# Substitutions in a minibinder against a shikimate dehydrogenase family protein

The starting design is a three-helix minibinder of 63 residues, and its target is a shikimate dehydrogenase family protein from Acidaminococcus. Every structure and binding effect here is predicted by computer rather than measured.

Target sequence: MGFDRMLQAAGISLTGKRVTVLGNGGAAKAVLQVVADRKAETVQILSRHPQQAKESLQHFLAQRPDARVRLYAEAQPGSQVVINTTPVGMFPKVGVSPVPADFTVGAEAAVDIIYNPREPQFLADARKNGAKTCNGLYMLVAQAVVSEEIWQGKALDPALIPAIMKQLEETFHG

Starting design: LAELFLELFEFFRSVAGDDGSDYSEEFFEVFLEILALIREETGSDDLADERASYIRRLWRELR

In silico complex, binder last:
């Protein structure tokens, strides 16, 4: 839900794209459901434990049997959108990325669920490679807005999302 | 509404990493701060403490 709003706001399309998702936990499950719903052309999932990943992601893999789960060392390059769902690079363990800096060469977009720091190393590398980057703060704020819309019984101004993000980013490292 | 929060809280817990680090509390507390900011911006102050207590109770029960 909030992830969808983030993609729309950032102008990131998954439809017909080659997509890599980093990680195999619940955050990866949520992201992968959107990847399937938006009909990505190909899906690569990178994990440190591919057998565990295949088990935890079996619902998604049933929907997309063409998806490939790989070790990071076996990653295939050339994805147009790369999405990090791991905590690698999150404060306080900053300055590290789950993939080599050149993994996002040629990518059109990179997304990280991390929001602290504002630009994790993964996104810094992708930006230097020319990709559009987006951290996870928009998604988190969008989820909060949806919750308040339900509680208040009315639609809220979408301009709230960037306004709240600005206030919060002043408190984060990076 | 409860289903929405449980899905979101499971998402928070899933960031708690492979290395045993637990970042879920940080995500949860920032989420509560965001809710408070939204209510301040929209002028909705009613039931603020009750909503926060409800959300914290759900979070504790999920953990």

The binder's first helix sets Phe11 against target Ala27, Ala30, Ile113 and Met139. Binder Tyr23, in the following loop, and Phe27, in the second helix, together cover target Pro87, Met90 and Tyr115. The second helix goes on to lay hydrophobic side chains along target Leu140, Ala144, Ile164 and Leu168, while the third reaches target Glu148 and Trp151.

Each mutant is built on the best design so far, called the reference, and compared with it. All substitutions are in the binder.

## 1. Ser14Gly

Ser14, in the first helix, rests against target Gly25 and Gly26 and hydrogen-bonds to the backbone of Ala27. Due to Ser14Gly, the predicted interaction is reinforced, and this mutant becomes the reference.

Glycine only grazes those target residues and Thr85. Removing the side chain may let the helix settle more comfortably against the target backbone, a gain that would outweigh the lost hydrogen bond.

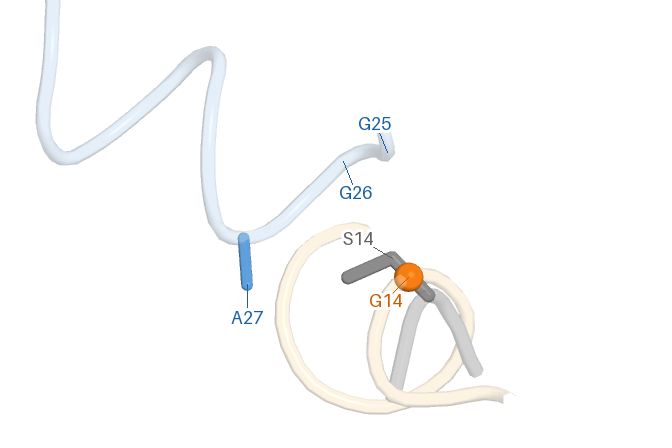
Ser14Gly, with the old side chain in gray, the new residue in orange and target Gly25, Gly26 and Ala27 in blue. Here and below, any dashes link polar atoms that lie close in one sampled model; the discussion ignores those that don't recur across predictions.

## 2. Val30Asp

Val30, in the second helix, touches target Tyr115 and Leu140. With Val30Asp in place, predicted binding stays level, and the reference is kept.

Aspartate loses target Leu140 but stays against Tyr115 and hydrogen-bonds to it. The polar gain plausibly offsets the hydrophobic loss.

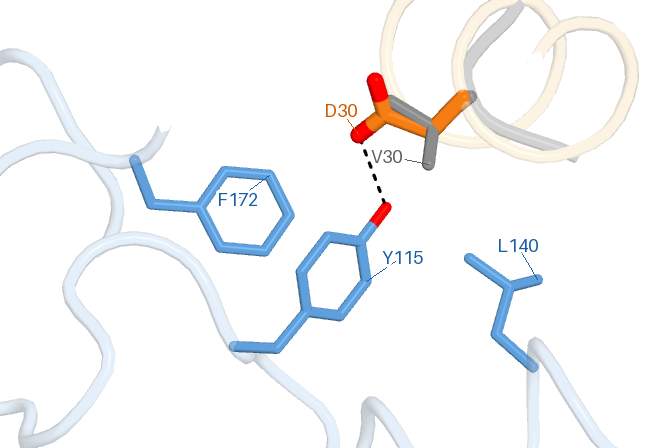
Val30Asp beside target Tyr115, Leu140 and Phe172.

## 3. Leu1Ser, Leu4Pro and Glu41Arg

At the binder's N-terminus, Leu1 touches target Ser147, Ile150 and Trp151, and Leu4 touches target Ile150. Glu41, in the second helix, meets target Leu160. The thing to know about these substitutions is that together they strengthen the modelled interaction. All three are carried forward.

Ser1 has no lasting contact, while Pro4 lies against target Ser147 and Ile150. Arg41 keeps target Leu160, adds Ile164 and hydrogen-bonds to Gln167. Arginine's long stem and polar tip seem suited to this mixed surface, but its share of the gain is not isolated.

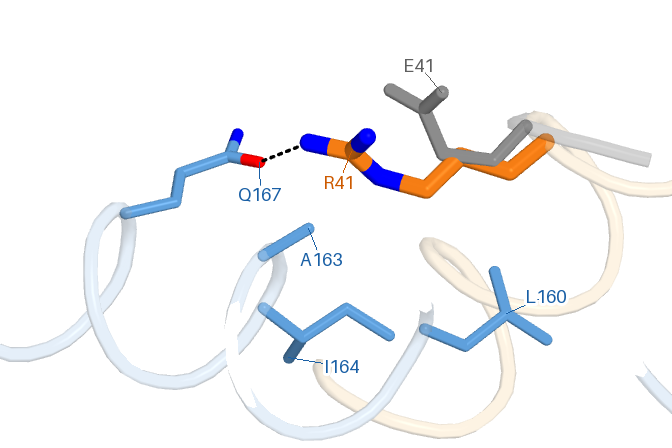
Glu41Arg with target Leu160, Ala163, Ile164 and Gln167.

## 4. Arg39Phe

Arg39, in the second helix, forms a salt bridge with target Glu148 and touches Trp151. If Arg39Phe is introduced, the computed verdict for binding is no real change, so arginine stays.

Phenylalanine still touches target Glu148, which now forms a salt bridge with binder Arg51. That replacement may explain why the lost charge costs so little.

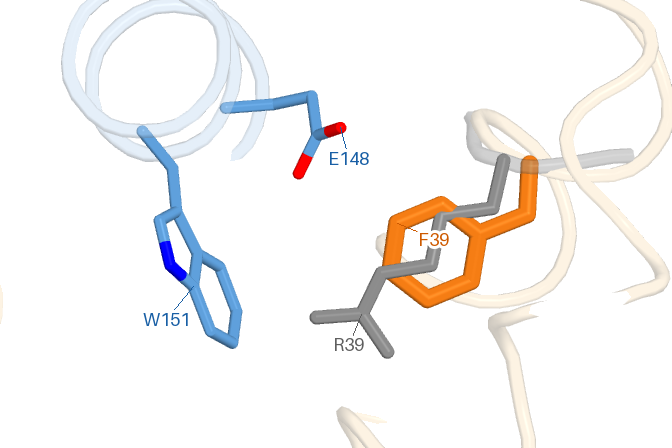
Arg39Phe near target Glu148 and Trp151.

## 5. Phe5Tyr and Val30Met

Phe5, in the first helix, leans on target Ser147 and Trp151, and Val30 sits against target Tyr115 and Leu140. In predicted binding, the double mutant outperforms the reference and replaces it.

Tyr5 only brushes the same partners. Met30 keeps valine's contacts and extends to target Leu168 and Phe172. A longer, flexible side chain filling more of this hydrophobic patch is a likely explanation, although neither substitution is tested alone.

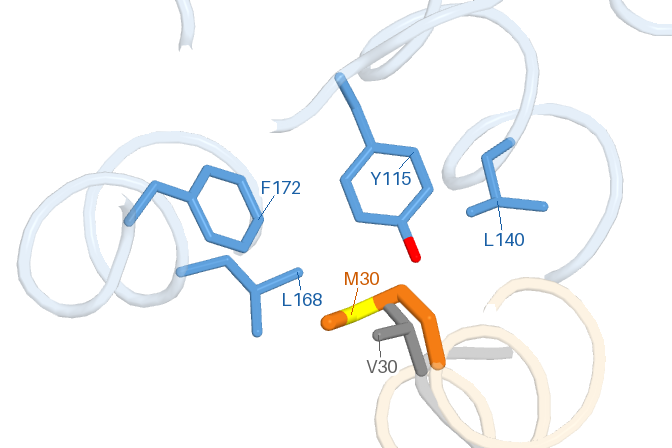
Val30Met among target Tyr115, Leu140, Leu168 and Phe172.

## 6. Asp18Leu, Arg39Phe and Arg41Asn

Binder loop residue Asp18 forms a salt bridge with target Arg48, as Arg39 does with target Glu148. Arg41 spans target Leu160, Ile164 and Gln167. It seems from the prediction that this mutant binds less strongly than the reference, and it is set aside.

Leu18 touches target Arg48 and Val88 and makes a backbone hydrogen bond to Arg48, and Phe39 stays against target Glu148, but both salt bridges are gone. Asn41 keeps target Leu160 and the bond to Gln167 while losing Ile164. Since Arg39Phe alone is neutral in an earlier reference, suspicion falls on the other substitutions or on the combination.

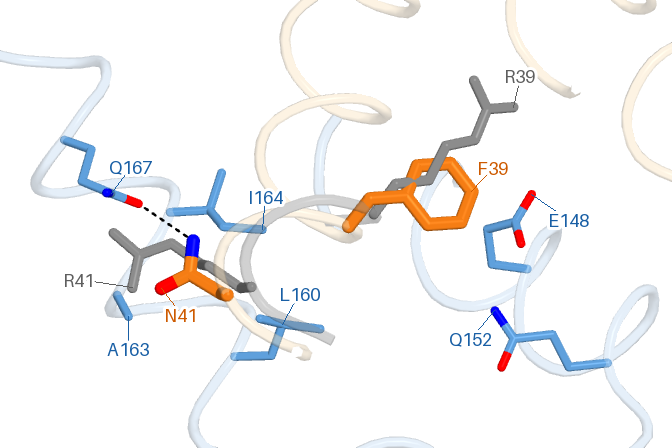
Arg41Asn and Arg39Phe with target residues including Glu148, Leu160, Ile164 and Gln167.

## 7. Tyr23Leu and Phe27Ser

Tyr23 covers target Pro87 and Met90, and Phe27 covers target Met90 and Tyr115. Due to Tyr23Leu and Phe27Ser, the predicted interaction is severely undermined. Neither is kept.

Leu23 touches target Met90 and Tyr115 but no longer Pro87, and Ser27 offers only a hydrogen bond to Tyr115. Binder Met30 also loses that tyrosine. The aromatic pair probably supplies a broad nonpolar surface that these smaller side chains cannot replace.

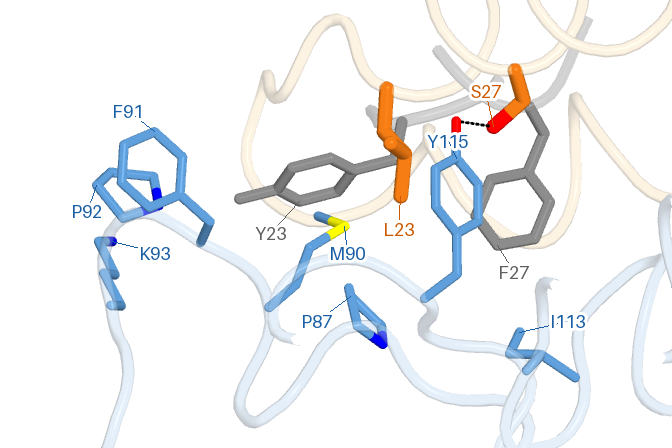
Tyr23Leu and Phe27Ser facing target residues including Pro87, Met90 and Tyr115.

## 8. Leu8Phe, Asp19Gly and Glu26Arg

Leu8, in the first helix, touches target Gln143, and Asp19, in the loop, forms a salt bridge with target Lys93. Glu26, in the second helix, hydrogen-bonds through its backbone to target Tyr115. With all three substitutions in place, computed binding stays level, and the reference stands.

Phe8 adds target Leu140, while Gly19 gives up the salt bridge. Arg26 keeps the bond to target Tyr115, touches Met90 and hydrogen-bonds to the backbone of Phe91. The gains and losses may cancel, or each may simply be small.

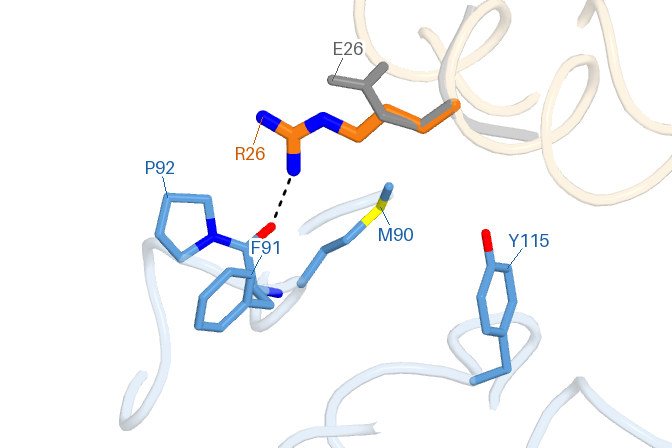
Glu26Arg beside target Met90, Phe91, Pro92 and Tyr115.

## 9. Leu8Phe

Leu8, whose partner is target Gln143, now changes alone. The thing to know about Leu8Phe is that it leaves the predicted strength of the interaction much as it is. Leucine is retained.

The ring again reaches target Leu140 as well as Gln143, and binder Pro4 gains contacts with target Ser147 and Trp151. The contacts do not explain why no benefit follows.

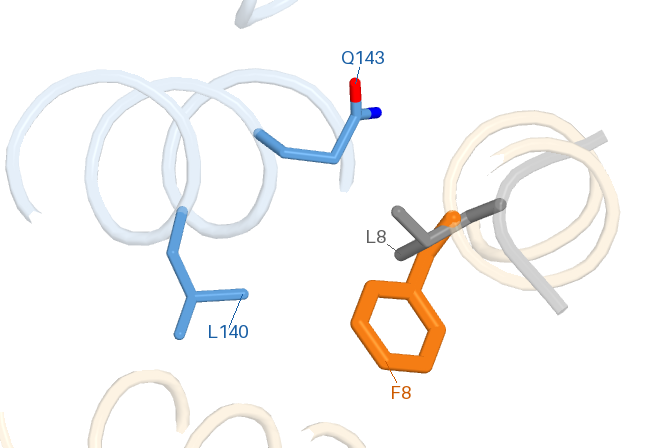
Leu8Phe with target Leu140 and Gln143.

## 10. Leu8Phe and Phe27Leu

Leu8 meets target Gln143, while Phe27 lies across target Met90 and Tyr115. If Leu8Phe and Phe27Leu are introduced, the predicted verdict for binding is impairment, so the reference is unchanged.

Here Phe8 touches only target Gln143, and Leu27 keeps target Tyr115 but loses Met90. Because Leu8Phe is neutral alone, Phe27Leu is the likely cause. Hydrophobicity appears insufficient at this position without the reach of the ring.

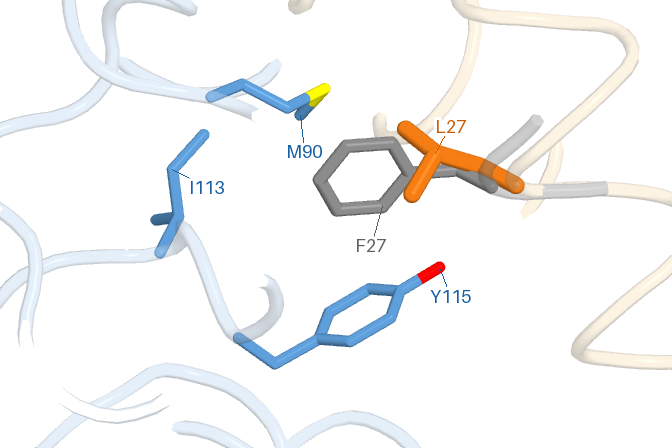
Phe27Leu near target Met90, Ile113 and Tyr115.

## 11. Phe11Leu, Asp18Gly and Arg39Leu

Phe11 nestles among target Met1, Ala27, Ala30, Ile113 and Met139. Asp18 and Arg39 pair with target Arg48 and Glu148, respectively. This mutant's modelled binding underperforms that of the reference, and it is dropped.

Leu11 retains only target Ala27 and Met139. Gly18 makes no persistent contact, and Leu39 touches target Glu148 without a salt bridge. An underfilled pocket and lost charge pairing could both contribute.

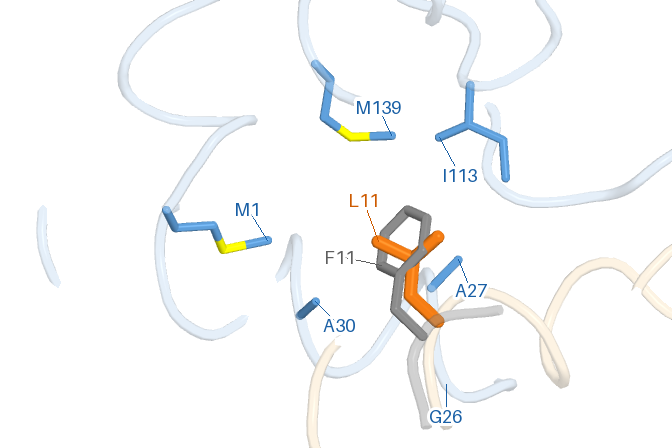
Phe11Leu among target Met1, Gly26, Ala27, Ala30, Ile113 and Met139.

## 12. Phe11Arg, Asp19Glu and Tyr23Phe

Phe11 occupies its nonpolar pocket, Asp19 pairs with target Lys93, and Tyr23 rests on target Pro87 and Met90. It seems that this mutant, as modelled, binds less strongly than the reference. None of its substitutions is adopted.

Arg11 touches only target Ala30. Glu19 moves its salt bridge to target Arg48 and touches Pro87 and Val88, while Phe23 preserves tyrosine's contacts. Placing a charge at a hydrophobic site is the most plausible cost, though it is not tested separately.

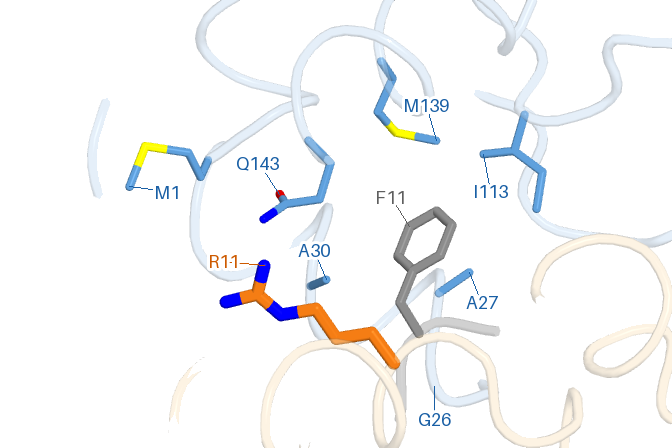
Phe11Arg with target residues including Ala27, Ala30, Ile113 and Met139.

## 13. Glu7Asp

Glu7, in the first helix, has no consistent partner on the target. With Glu7Asp, the predicted interaction is undisturbed, and glutamate stays.

Aspartate likewise makes no lasting contact. Shortening a side chain outside the interface while keeping its charge presumably changes little for the target.

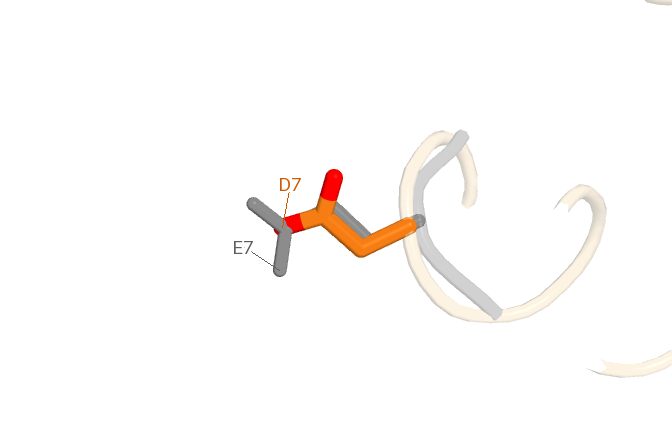
Glu7Asp, with no target residue near enough to be drawn.

## 14. Gly14Ala

Gly14 skims target Gly25, Gly26, Ala27 and Thr85. With Gly14Ala in place, predicted binding falls, so glycine remains.

Alanine presses against target Gly25 and Gly26. Both alanine and serine make firmer contact than glycine and both fare worse, which suggests that even a methyl group crowds this stretch of target backbone.

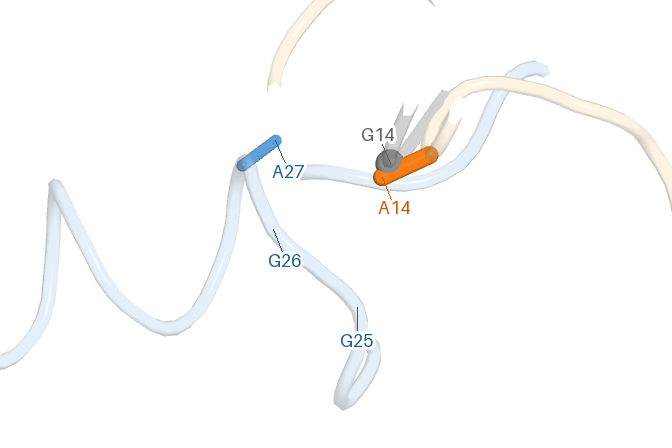
Gly14Ala against target Gly25, Gly26 and Ala27.

## 15. Phe31Tyr

Phe31, in the second helix, lies on target Leu140 and Ala144. The thing to know about Phe31Tyr is that it leaves expected binding about where it is. The reference is kept.

Tyrosine keeps target Ala144, trades Leu140 for Gln143 and hydrogen-bonds to Ser147. The ring seems to do similar work, with the new bond perhaps just repaying the cost of burying a hydroxyl.

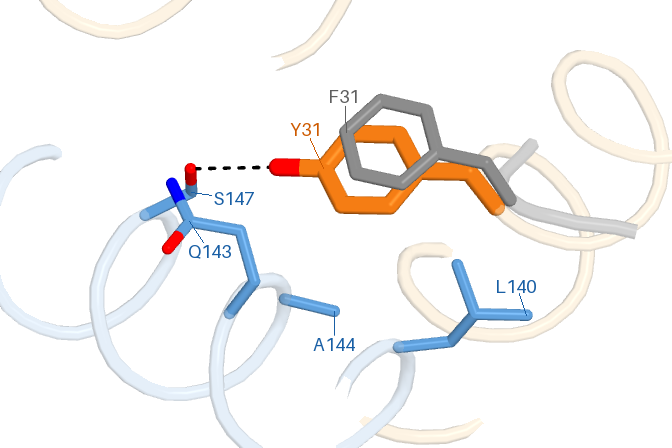
Phe31Tyr beside target Leu140, Gln143, Ala144 and Ser147.

## 16. Phe31Met

The same Phe31, against target Leu140 and Ala144, now becomes methionine. If Phe31Met is introduced, the computed verdict for binding is impairment, and phenylalanine is retained.

Methionine holds no stable contact with the target. Taken with the tolerated tyrosine, this suggests that a rigid aromatic ring fills the space better than a flexible chain.

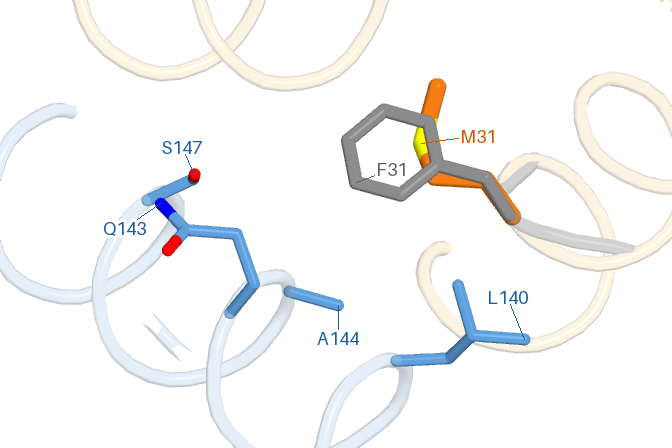
Phe31Met beside target Leu140, Gln143, Ala144 and Ser147.

## The final design

The best design is mutant 5, which carries Leu1Ser, Leu4Pro, Phe5Tyr, Ser14Gly, Val30Met and Glu41Arg. Its predicted binding is far better than that of the starting design, and its interface is modelled with confidence.

Final sequence: SAEPYLELFEFFRGVAGDDGSDYSEEFFEMFLEILALIRERTGSDDLADERASYIRRLWRELR

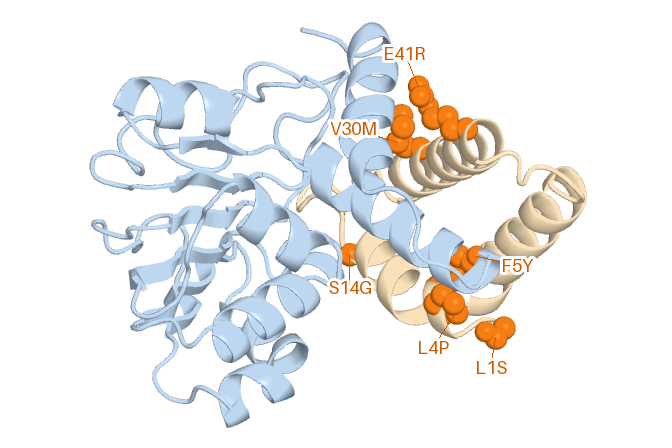
The final complex, with the target in pale blue, the binder in pale orange and side chains that differ from the start as orange spheres.

## What this target wants from a binder

The predictions favor aromatic rings at binder positions 11, 23, 27 and 31. The case is clearest at 31, where phenylalanine or tyrosine serves, and next at 27, where phenylalanine spans target Met90 and Tyr115. Support at 11 and 23 comes only from combined substitutions. At position 14, opposite target Gly25 and Gly26, they favor glycine.

The second helix carries much of the modelled interface, including the hydrophobic Ile34, Leu35, Leu37 and Ile38, which are never varied. Long side chains at binder positions 30 and 41, methionine toward target Leu168 and Phe172 and arginine toward target Ile164 and Gln167, each accompany a predicted gain. An acidic residue at 18, facing target Arg48, may also be worth keeping, although it is never changed alone.

The predictions argue against adding a side chain at position 14, exchanging the aromatic anchors for smaller or more flexible residues and, probably, putting a charge at 11. They also give little reason to pursue hydrogen bonds for their own sake, since new ones at 30 and 31 leave computed binding level.